# An antibody Fv against a Methanocorpusculum thioredoxin domain

A tryptophan, lying just before the paired cysteines typical of thioredoxins, was the landmark of this site on a thioredoxin domain-containing protein from Methanocorpusculum. The binder was an antibody Fv, and all structures and binding effects described here were computed rather than measured.

Target sequence: MRIDSDLPAQPTEALPILALDEANFNTFTLQIPALVIDFFTDWCGSCRFFAEIFSDVSLEYPEIQFCICNTEENSRIAAELRIRAVPTLMFIKNGTVVKICNGALSKEEFREDLNSVFRT

Starting Fv: VH: EVQLQQSGAELVKPGASVKLSCKASGYTFTSYSMHWVKQRPGRGLEWIGRIYPSNGNTKYNEKFKSKATLTVDKPSSTAYMQLSSLTSEDSAVYYCARKASPYSTYLGYWGQGTTLTVSS VL: QAVVTQESALTTSPGETVTLTCRSSTGAVTESNFANWVQEKPDHLFTGLIGGTNKRVPGVPARFSGSLIGNKAALTITGAQTEDEAIYFCALLIDAVWVFGGGTKLTVL

Computed backbone of the complex, before any changes:
């Protein structure tokens, strides 16, 4: 059942997608309570397909910070986190990695995972 | 407004080195790789490489790996390309360029170019 | 070594539709080549137009569109204007390196 607002309320706007790098990764992943990260590269076909899904779905979840991290530009992060394939999706709740998905998800699969991790 | 302001024309002798600059404004310098492109008349464009300013990570076209060295100065938001052991084949217009967005795969913003002339 | 080939020159008139093409020596151009189109105007004024085959750079007029036609990348200008007179370069990502074509000189008479 979808819960509609019973009160007139200001819509909560989606957060801008945040680019993570070696300088800000630890700060944002430790301080923001709900994060999801798309690890990608510039020349990956499935990454481009998933980027559209990621961006569209981000508009549906204003309480979650959607982030991206380019693994070629941030090769140390990719190595430390053992990111071996792209796209890879990482779900972080209260500073802890709670789920990792390898490969592009469908829009519905992505929604199901977001709901399970952040809206249960 | 995104702007990439390149240094002025250079006239140099064979065997010397030169350092070209590209000053960025209108965006967060550390969040986007800076790309470099060579143009010779009648020979089209050649991609030289890119540098990610946050950590200095570089990727080069193999053809230019021994010719070009890419660096940045983060406090001044300036990218540099040093070209070494100059020959007449290095006479060209050199551009810096930035991707349109962190997720994009294309160069949306270009500097005005720096003309390098290598002459005895 | 990969070669990217474009028409050397094309002529059109204001209001006409013109299509520029971009071919790869390595095979058919697909979405995995992330075709880019860049406009060069006098005094080395470069403007990105299209990336990722068909994604218009923000601020680029709607008359510019990108596509794949047959085995080539294509830039179509629907309703060409006199200010569209320029050199148009395509670039394809081939084996992790951007390879540019030689450019098409578009004349608008």
């Amino acid at each position: 059942m979808r819960i509609d607002s019973d009160l007139p309320a200001q819509p909560t706007e989606a957060l801008p997608i945040l680019a993570l790098d070696e300088a800000n990764f630890n700060t944002f992943t430790l301080q923001i309570p709900a994060l999801v990260i798309d690890f990608f590269t510039d020349w990956c076909g499935s990454c481009r397909f998933f980027a559209e899904i990621f961006s569209d779905v981000s508009l549906e979840y204003p309480e979650i910070q959607f982030c991206i991290c380019n693994t070629e530009e941030n090769s140390r992060i990719a190595a430390e986190l053992r990111i071996r394939a792209v796209p890879t999706l990482m779900f972080i709740k209260n500073g802890t990695v709670v789920k990792i998905c390898n490969g592009a998800l469908s829009k519905e699969e992505f929604r199901e995972d977001l709901n399970s991790v952040f809206r249960t | 407004e995104v702007q990439l302001q390149q240094s002025g024309a250079e006239l140099v002798k064979p065997g010397a080195s030169v350092k070209l600059s590209c000053k960025a404004s209108g965006y967060t310098f550390t969040s986007y790789s800076m790309h470099w492109v060579k143009q010779r008349p009648g020979r089209g464009l050649e991609w030289i490489g890119r540098i990610y300013p946050s950590n200095g990570n570089t990727k080069y076209n193999e053809k230019f790996k021994s010719k070009a060295t890419l660096t940045v100065d983060k406090p001044s938001s300036t990218a540099y390309m040093q070209l070494s052991s100059l020959t007449s084949e290095d006479s060209a217009v050199y551009y810096c360029a930035r991707k349109a967005s962190p997720y994009s795969t294309y160069l949306g913003y270009w500097g005005q170019g720096t003309t390098l002339t290598v002459s005895s | 070594q990969a070669v990217v080939t474009q028409e050397s020159a094309l002529t059109t008139s204001p209001g006409e539709t013109v299509t520029l093409t971009c071919r790869s020596s390595t095979g058919a151009v697909t979405e995995s080549n992330f075709a880019n189109w860049v406009q060069e105007k006098p005094d080395h004024l470069f403007t990105g137009l299209i990336g990722g085959t068909n994604k218009r750079v923000p601020g680029v007029p709607a008359r510019f569109s990108g596509s794949l036609i047959g085995n080539k990348a294509a830039l179509t200008i629907t309703g060409a204007q006199t200010e569209d007179e320029a050199i148009y370069f395509c670039a394809l990502l081939i084996d992790a390196v951007w390879v540019f074509g030689g450019g098409t000189k578009l004349t608008v008479l």

Numbering runs sequentially along each chain, without an antibody scheme. Binder residues are marked VH or VL, and unmarked residues belong to the target. Each candidate was compared with the parent sequence, meaning the best design at that point.

## Valine at VH 102

With valine in place of VH Pro102, predicted affinity fell. The proline, in CDR-H3, had only grazed Phe40 and Ile68, and the candidate could not be placed reliably on the target. Proline's rigid ring may have helped shape the loop.

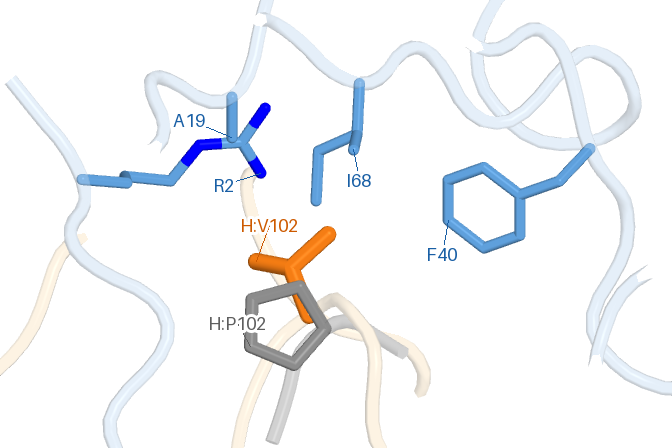
Valine in place of VH Pro102 near Ala19, Phe40 and Ile68, with the old side chain gray, the new one orange and target residues blue. Dashes in these pictures mark polar contacts in a single prediction; some don't hold up in repeat predictions, and the text doesn't count them.

## Histidine at VH 103

For histidine in place of VH Tyr103, the forecast was much weaker binding. This CDR-H3 tyrosine had hydrogen-bonded to Asp38 and packed against Phe40, Ala51, Phe54 and Ile68. The candidate's binding geometry was uncertain, but a smaller, more polar ring probably suited that hydrophobic patch poorly.

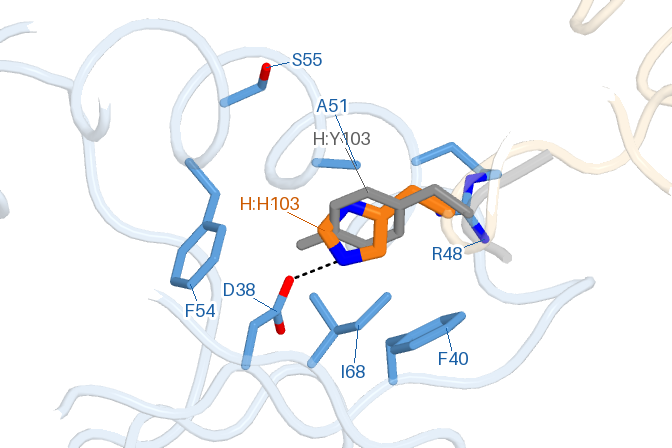
Histidine in place of VH Tyr103, with Asp38, Phe40, Ala51, Phe54 and Ile68.

## Lysine, leucine and isoleucine at VH 55, 59 and 102, serine at VL 52

Lysine in place of VH Asn55, leucine in place of VH Lys59, isoleucine in place of VH Pro102 and serine in place of VL Gly52 were together a large predicted setback. In CDR-H2, the asparagine had hydrogen-bonded to Glu22 and the Glu73 backbone, while the lysine had formed a salt bridge with Glu72, which leucine cannot do. The glycine had brushed Arg48. No dependable complex emerged, and no single substitution could be blamed.

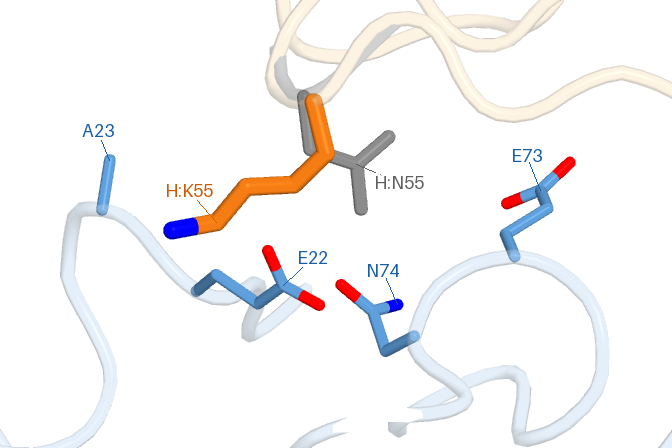
Lysine in place of VH Asn55, overlaid on the parent's pose near Glu22 and Glu73.

## Arginine at VH 57

Compared with the parent sequence, the candidate with arginine in place of VH Asn57 showed a large loss of predicted affinity. The asparagine had hydrogen-bonded to the Glu72 backbone, and the arginine's contacts could not be established. Despite the acidic surroundings, a short polar side chain may have fitted better against the main chain.

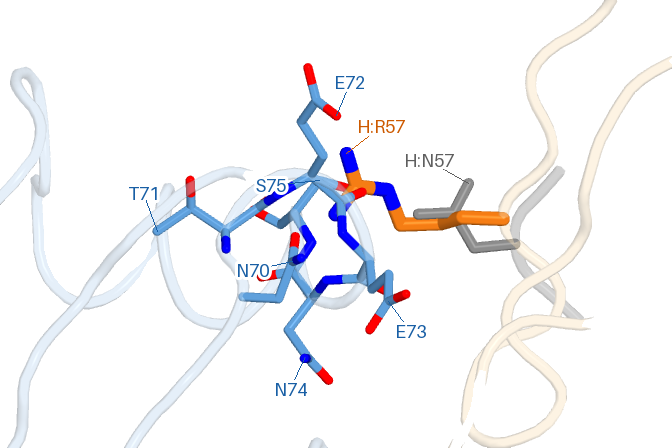
Arginine in place of VH Asn57, overlaid on the parent's pose near Glu72, Glu73 and Ser75.

## Leucine at VH 52

In the model, leucine in place of VH Tyr52 appeared to compromise binding severely. The CDR-H2 tyrosine had hydrogen-bonded to Asp21 and rested against Glu73. Leucine has neither a hydroxyl nor a flat ring, and with its placement unresolved, either loss might have been responsible.

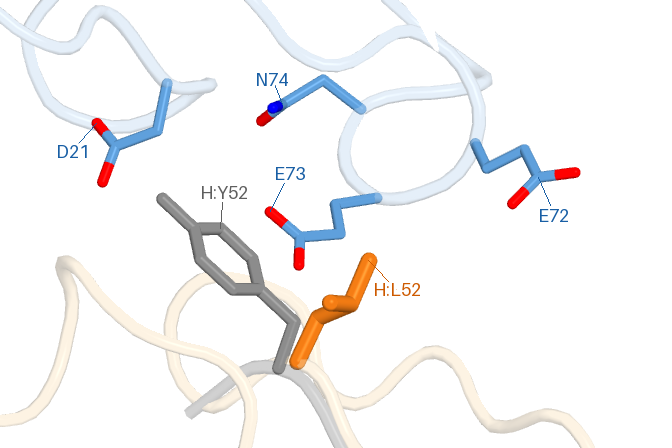
Leucine in place of VH Tyr52, overlaid on the parent's pose near Asp21, Glu73 and Asn74.

## Aspartate, arginine and asparagine at VH 99, 104 and 106, asparagine at VL 55

This candidate carried aspartate in place of VH Lys99, arginine in place of VH Ser104, asparagine in place of VH Tyr106 and asparagine in place of VL Lys55, and its predicted affinity dropped sharply. VH Lys99 had formed a salt bridge with Asp42, and VL Lys55 another with Glu52. The serine had only skimmed Asp42, and the tyrosine had lacked a steady partner. No reliable complex was obtained. Removing both salt bridges and setting an acid near Asp42 plausibly hurt, although the effects were inseparable.

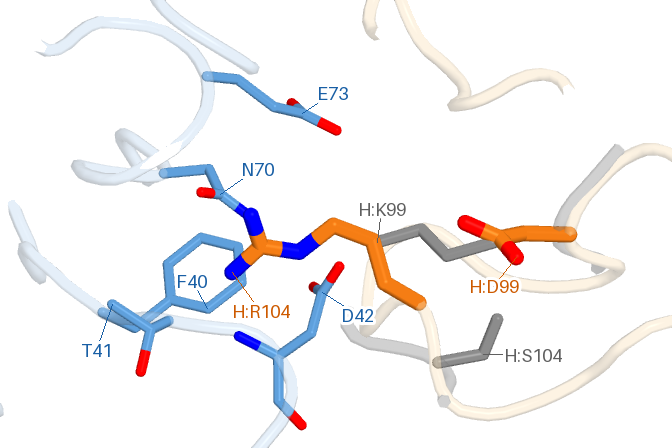
Aspartate in place of VH Lys99 and arginine in place of VH Ser104, overlaid on the parent's pose near Phe40, Asp42 and Glu73.

## Arginine at VL 96

For arginine in place of VL Ala96, the prediction was better binding. The CDR-L3 alanine had made no lasting contact, whereas arginine reached Trp43, already flanked by VL Phe34 and VL Leu93. Arginine's long chain and flat, charged tip can lie against an indole ring, which may explain the gain. This candidate became the parent sequence.

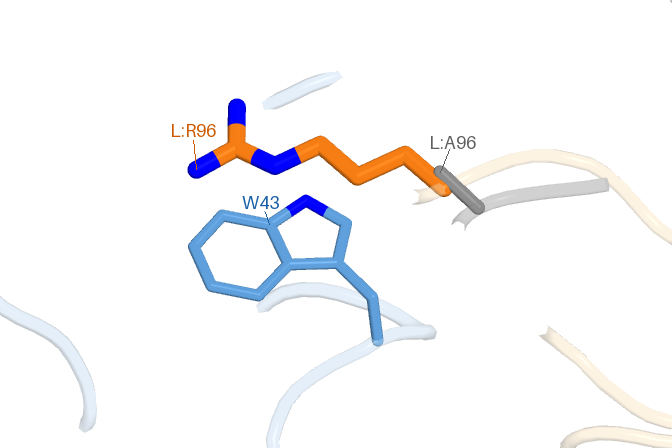
Arginine in place of VL Ala96, beside Trp43.

## Arginine at VH 30 and 59

Arginine in place of both VH Thr30 and VH Lys59 was a predicted improvement. In CDR-H1, where threonine had scarcely reached Asp21, VH Arg30 formed a salt bridge with it and packed against Ala23. VH Arg59 preserved the salt bridge to Glu72 and added contact with Trp43. Nearby, VH Tyr52 lost its hydrogen bond to Asp21 but gained packing on Asn74, and VH Asn57 bonded to the Glu73 backbone. Either arginine could have supplied the benefit, and both were carried forward.

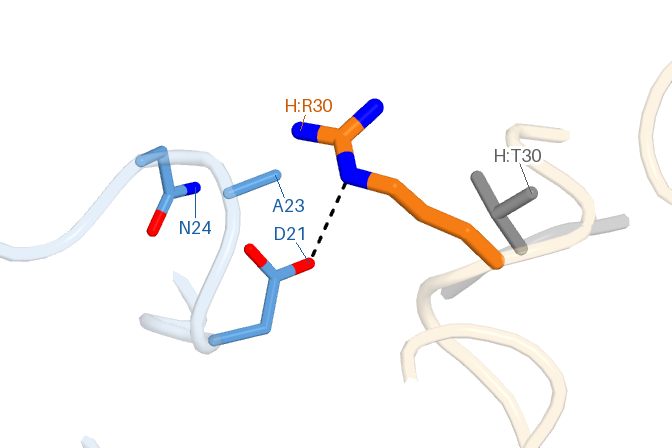
Arginine in place of VH Thr30, with Asp21, Ala23 and Asn24.

## Tyrosine at VH 99

Relative to the parent sequence, the candidate with tyrosine in place of VH Lys99 lost predicted affinity. The salt bridge to Asp42 became a hydrogen bond, while VH Arg50 lost a salt bridge to Glu72 and VH Arg30 left Ala23. A neutral donor was apparently a poor exchange for a positive charge here. The lysine stayed.

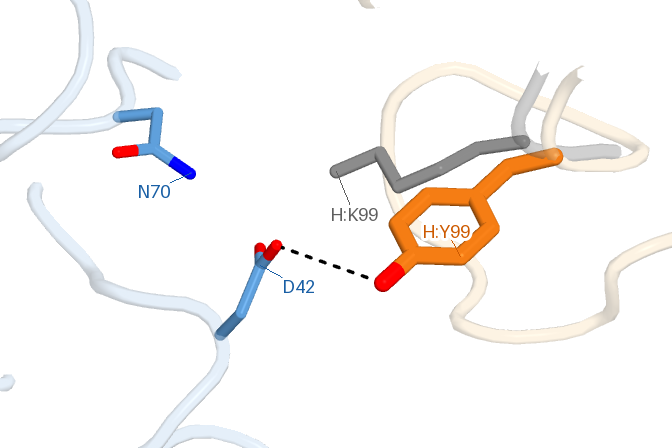
Tyrosine in place of VH Lys99, with Asp42 and Asn70.

## Leucine at VH 103

Leucine in place of VH Tyr103 appeared to weaken modelled binding. It still packed against Phe40, Ala51 and Ile68, but gave up Phe54 and the hydrogen bond to Asp38. Contacts elsewhere, including that of VH Pro102 with Ala19, also lapsed. Hydrophobicity alone seemed insufficient without tyrosine's reach and polar tip.

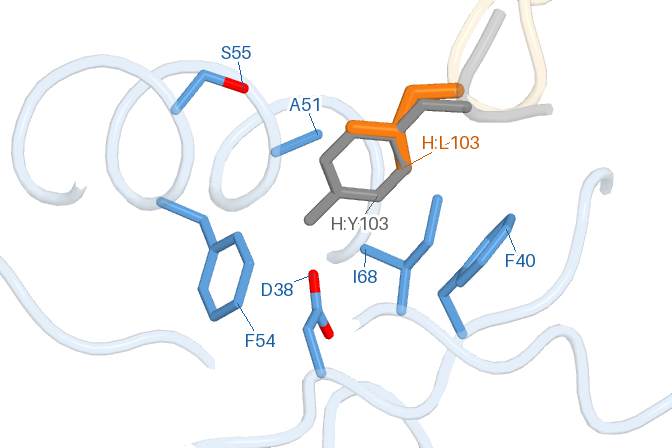
Leucine in place of VH Tyr103, with Asp38, Phe40, Ala51, Phe54 and Ile68.

## Phenylalanine at VH 52

With phenylalanine in place of VH Tyr52, predicted affinity rose. The tyrosine's hydrogen bond, by now to Asn74, disappeared, but the ring stayed against Glu73 and Asn74 and also packed against Asp21. Together with the earlier leucine result, this suggested that the aromatic ring mattered and the hydroxyl was dispensable. The substitution joined the parent sequence.

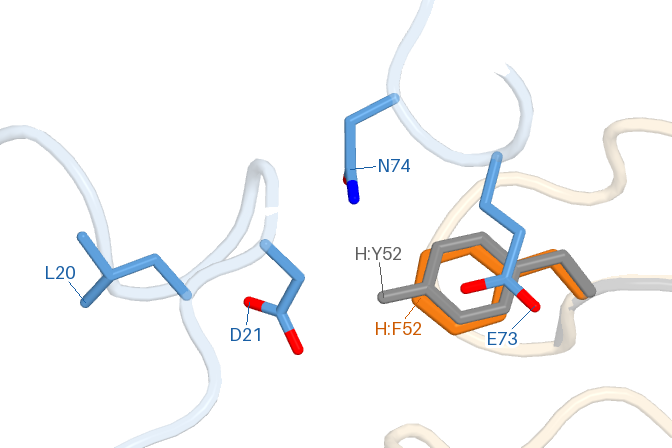
Phenylalanine in place of VH Tyr52, with Asp21, Glu73 and Asn74.

## Threonine at VH 103, glutamine at VL 96

For threonine in place of VH Tyr103 with glutamine in place of VL Arg96, far poorer binding was expected. Of the tyrosine's partners, threonine retained only Phe40, whereas glutamine still lay against Trp43. The vacated hydrophobic patch was the likelier cause, though losing the arginine's charge may have contributed.

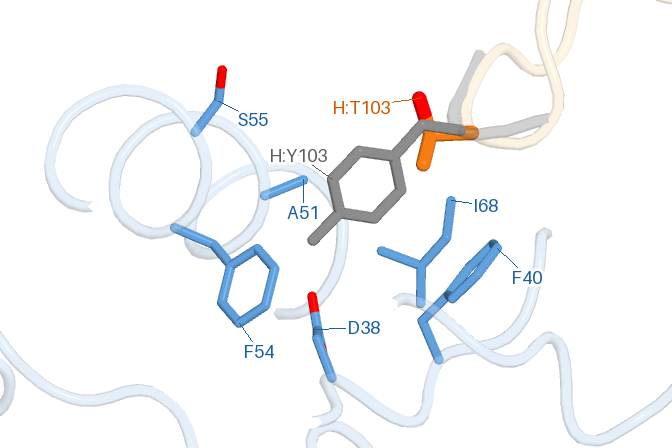
Threonine in place of VH Tyr103, with Asp38, Phe40, Ala51, Phe54 and Ile68.

## Threonine at VL 97

Threonine in place of VL Val97 was predicted to make little difference. Neither of these similarly shaped side chains made a persistent target contact from CDR-L3, and the parent sequence was retained.

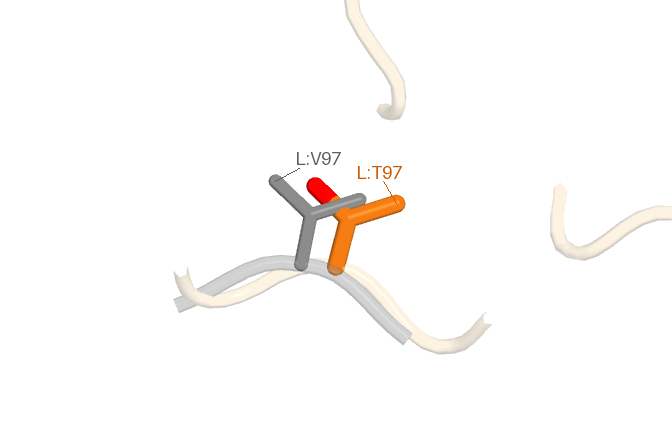
Threonine in place of VL Val97, with no target residue near enough to draw.

## Arginine and phenylalanine at VH 57 and 103, glutamine and glutamate at VL 31 and 55

The candidate with arginine in place of VH Asn57, phenylalanine in place of VH Tyr103, glutamine in place of VL Glu31 and glutamate in place of VL Lys55 fell far below the parent sequence in predicted affinity. VH Arg57 traded a hydrogen bond to the Glu73 backbone for a salt bridge with Glu22. VH Phe103 lost Asp38 and Phe54 while picking up Met1, Cys47 and Arg48.

VL Gln31 gave up a salt bridge to Arg48. VL Glu55 formed one, replacing a close approach of like charges, but sacrificed the bridge to Glu52. The new pairings apparently did not offset the losses. Only the arginine had been tested alone, also with a large predicted loss.

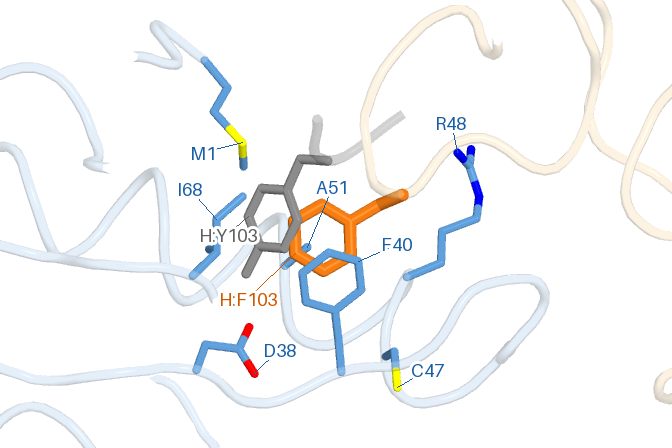
Phenylalanine in place of VH Tyr103, with Met1, Asp38, Phe40, Cys47, Arg48, Ala51 and Ile68.

## Threonine and serine at VH 31 and 105, leucine and threonine at VL 57 and 97

Threonine in place of VH Ser31, serine in place of VH Thr105, leucine in place of VL Val57 and threonine in place of VL Val97 together appeared to strengthen modelled binding. VH Ser105 packed against Asp42, which the parent's threonine had only grazed. VH Thr31 remained marginal to Asp21, and neither VL position engaged the target. Elsewhere, VH Ser54 gained a hydrogen bond to Asp21 and VH Lys99 a salt bridge to Glu73. A subtle settling of the loops was possible, but the contacts did not identify the responsible substitution. All four were kept.

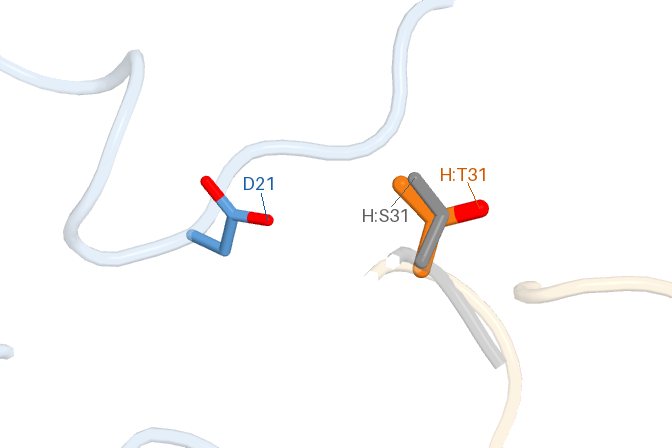
Threonine in place of VH Ser31, beside Asp21.

## The final design and the target's preferences

That candidate was the best overall, with a confidently modelled interface and much better predicted binding than the starting Fv. It had acquired Arg30, Thr31, Phe52, Arg59 and Ser105 in VH, and Leu57, Arg96 and Thr97 in VL.

Final Fv: VH: EVQLQQSGAELVKPGASVKLSCKASGYTFRTYSMHWVKQRPGRGLEWIGRIFPSNGNTRYNEKFKSKATLTVDKPSSTAYMQLSSLTSEDSAVYYCARKASPYSSYLGYWGQGTTLTVSS VL: QAVVTQESALTTSPGETVTLTCRSSTGAVTESNFANWVQEKPDHLFTGLIGGTNKRLPGVPARFSGSLIGNKAALTITGAQTEDEAIYFCALLIDRTWVFGGGTKLTVL

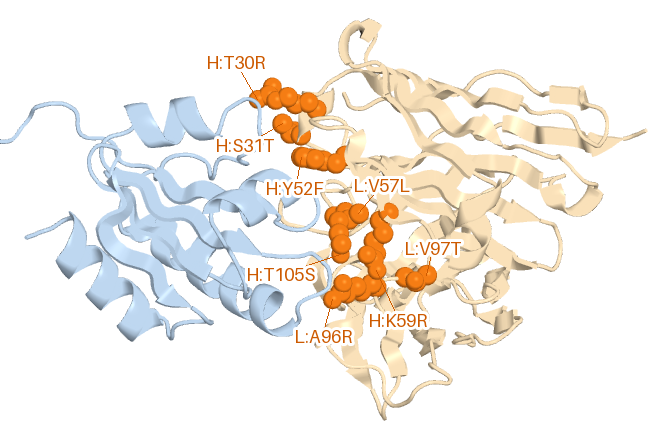
The final complex, with the target pale blue, the binder pale orange and side chains that differ from the start as orange spheres.

The predictions favored tyrosine at VH 103, covering Phe40, Ala51, Phe54 and Ile68 while bonding to Asp38, and phenylalanine at VH 52 against Asp21, Glu73 and Asn74. Trp43 was best served by VL Arg96 alongside VL Phe34 and VL Leu93. The acidic loops suited positive charges at VH 30, 59 and 99, facing Asp21, Glu72 and Asp42 respectively. The best design also paired VL Glu31 with Arg48 and VL Lys55 with Glu52, though neither was tested alone.

The predictions argued against smaller side chains at VH 103, leucine at VH 52, valine in place of VH Pro102 and loss of the charge at VH 99. Nor did every position near an acid welcome a positive charge: at VH 57, they favored a compact asparagine bonded to the target's backbone over arginine.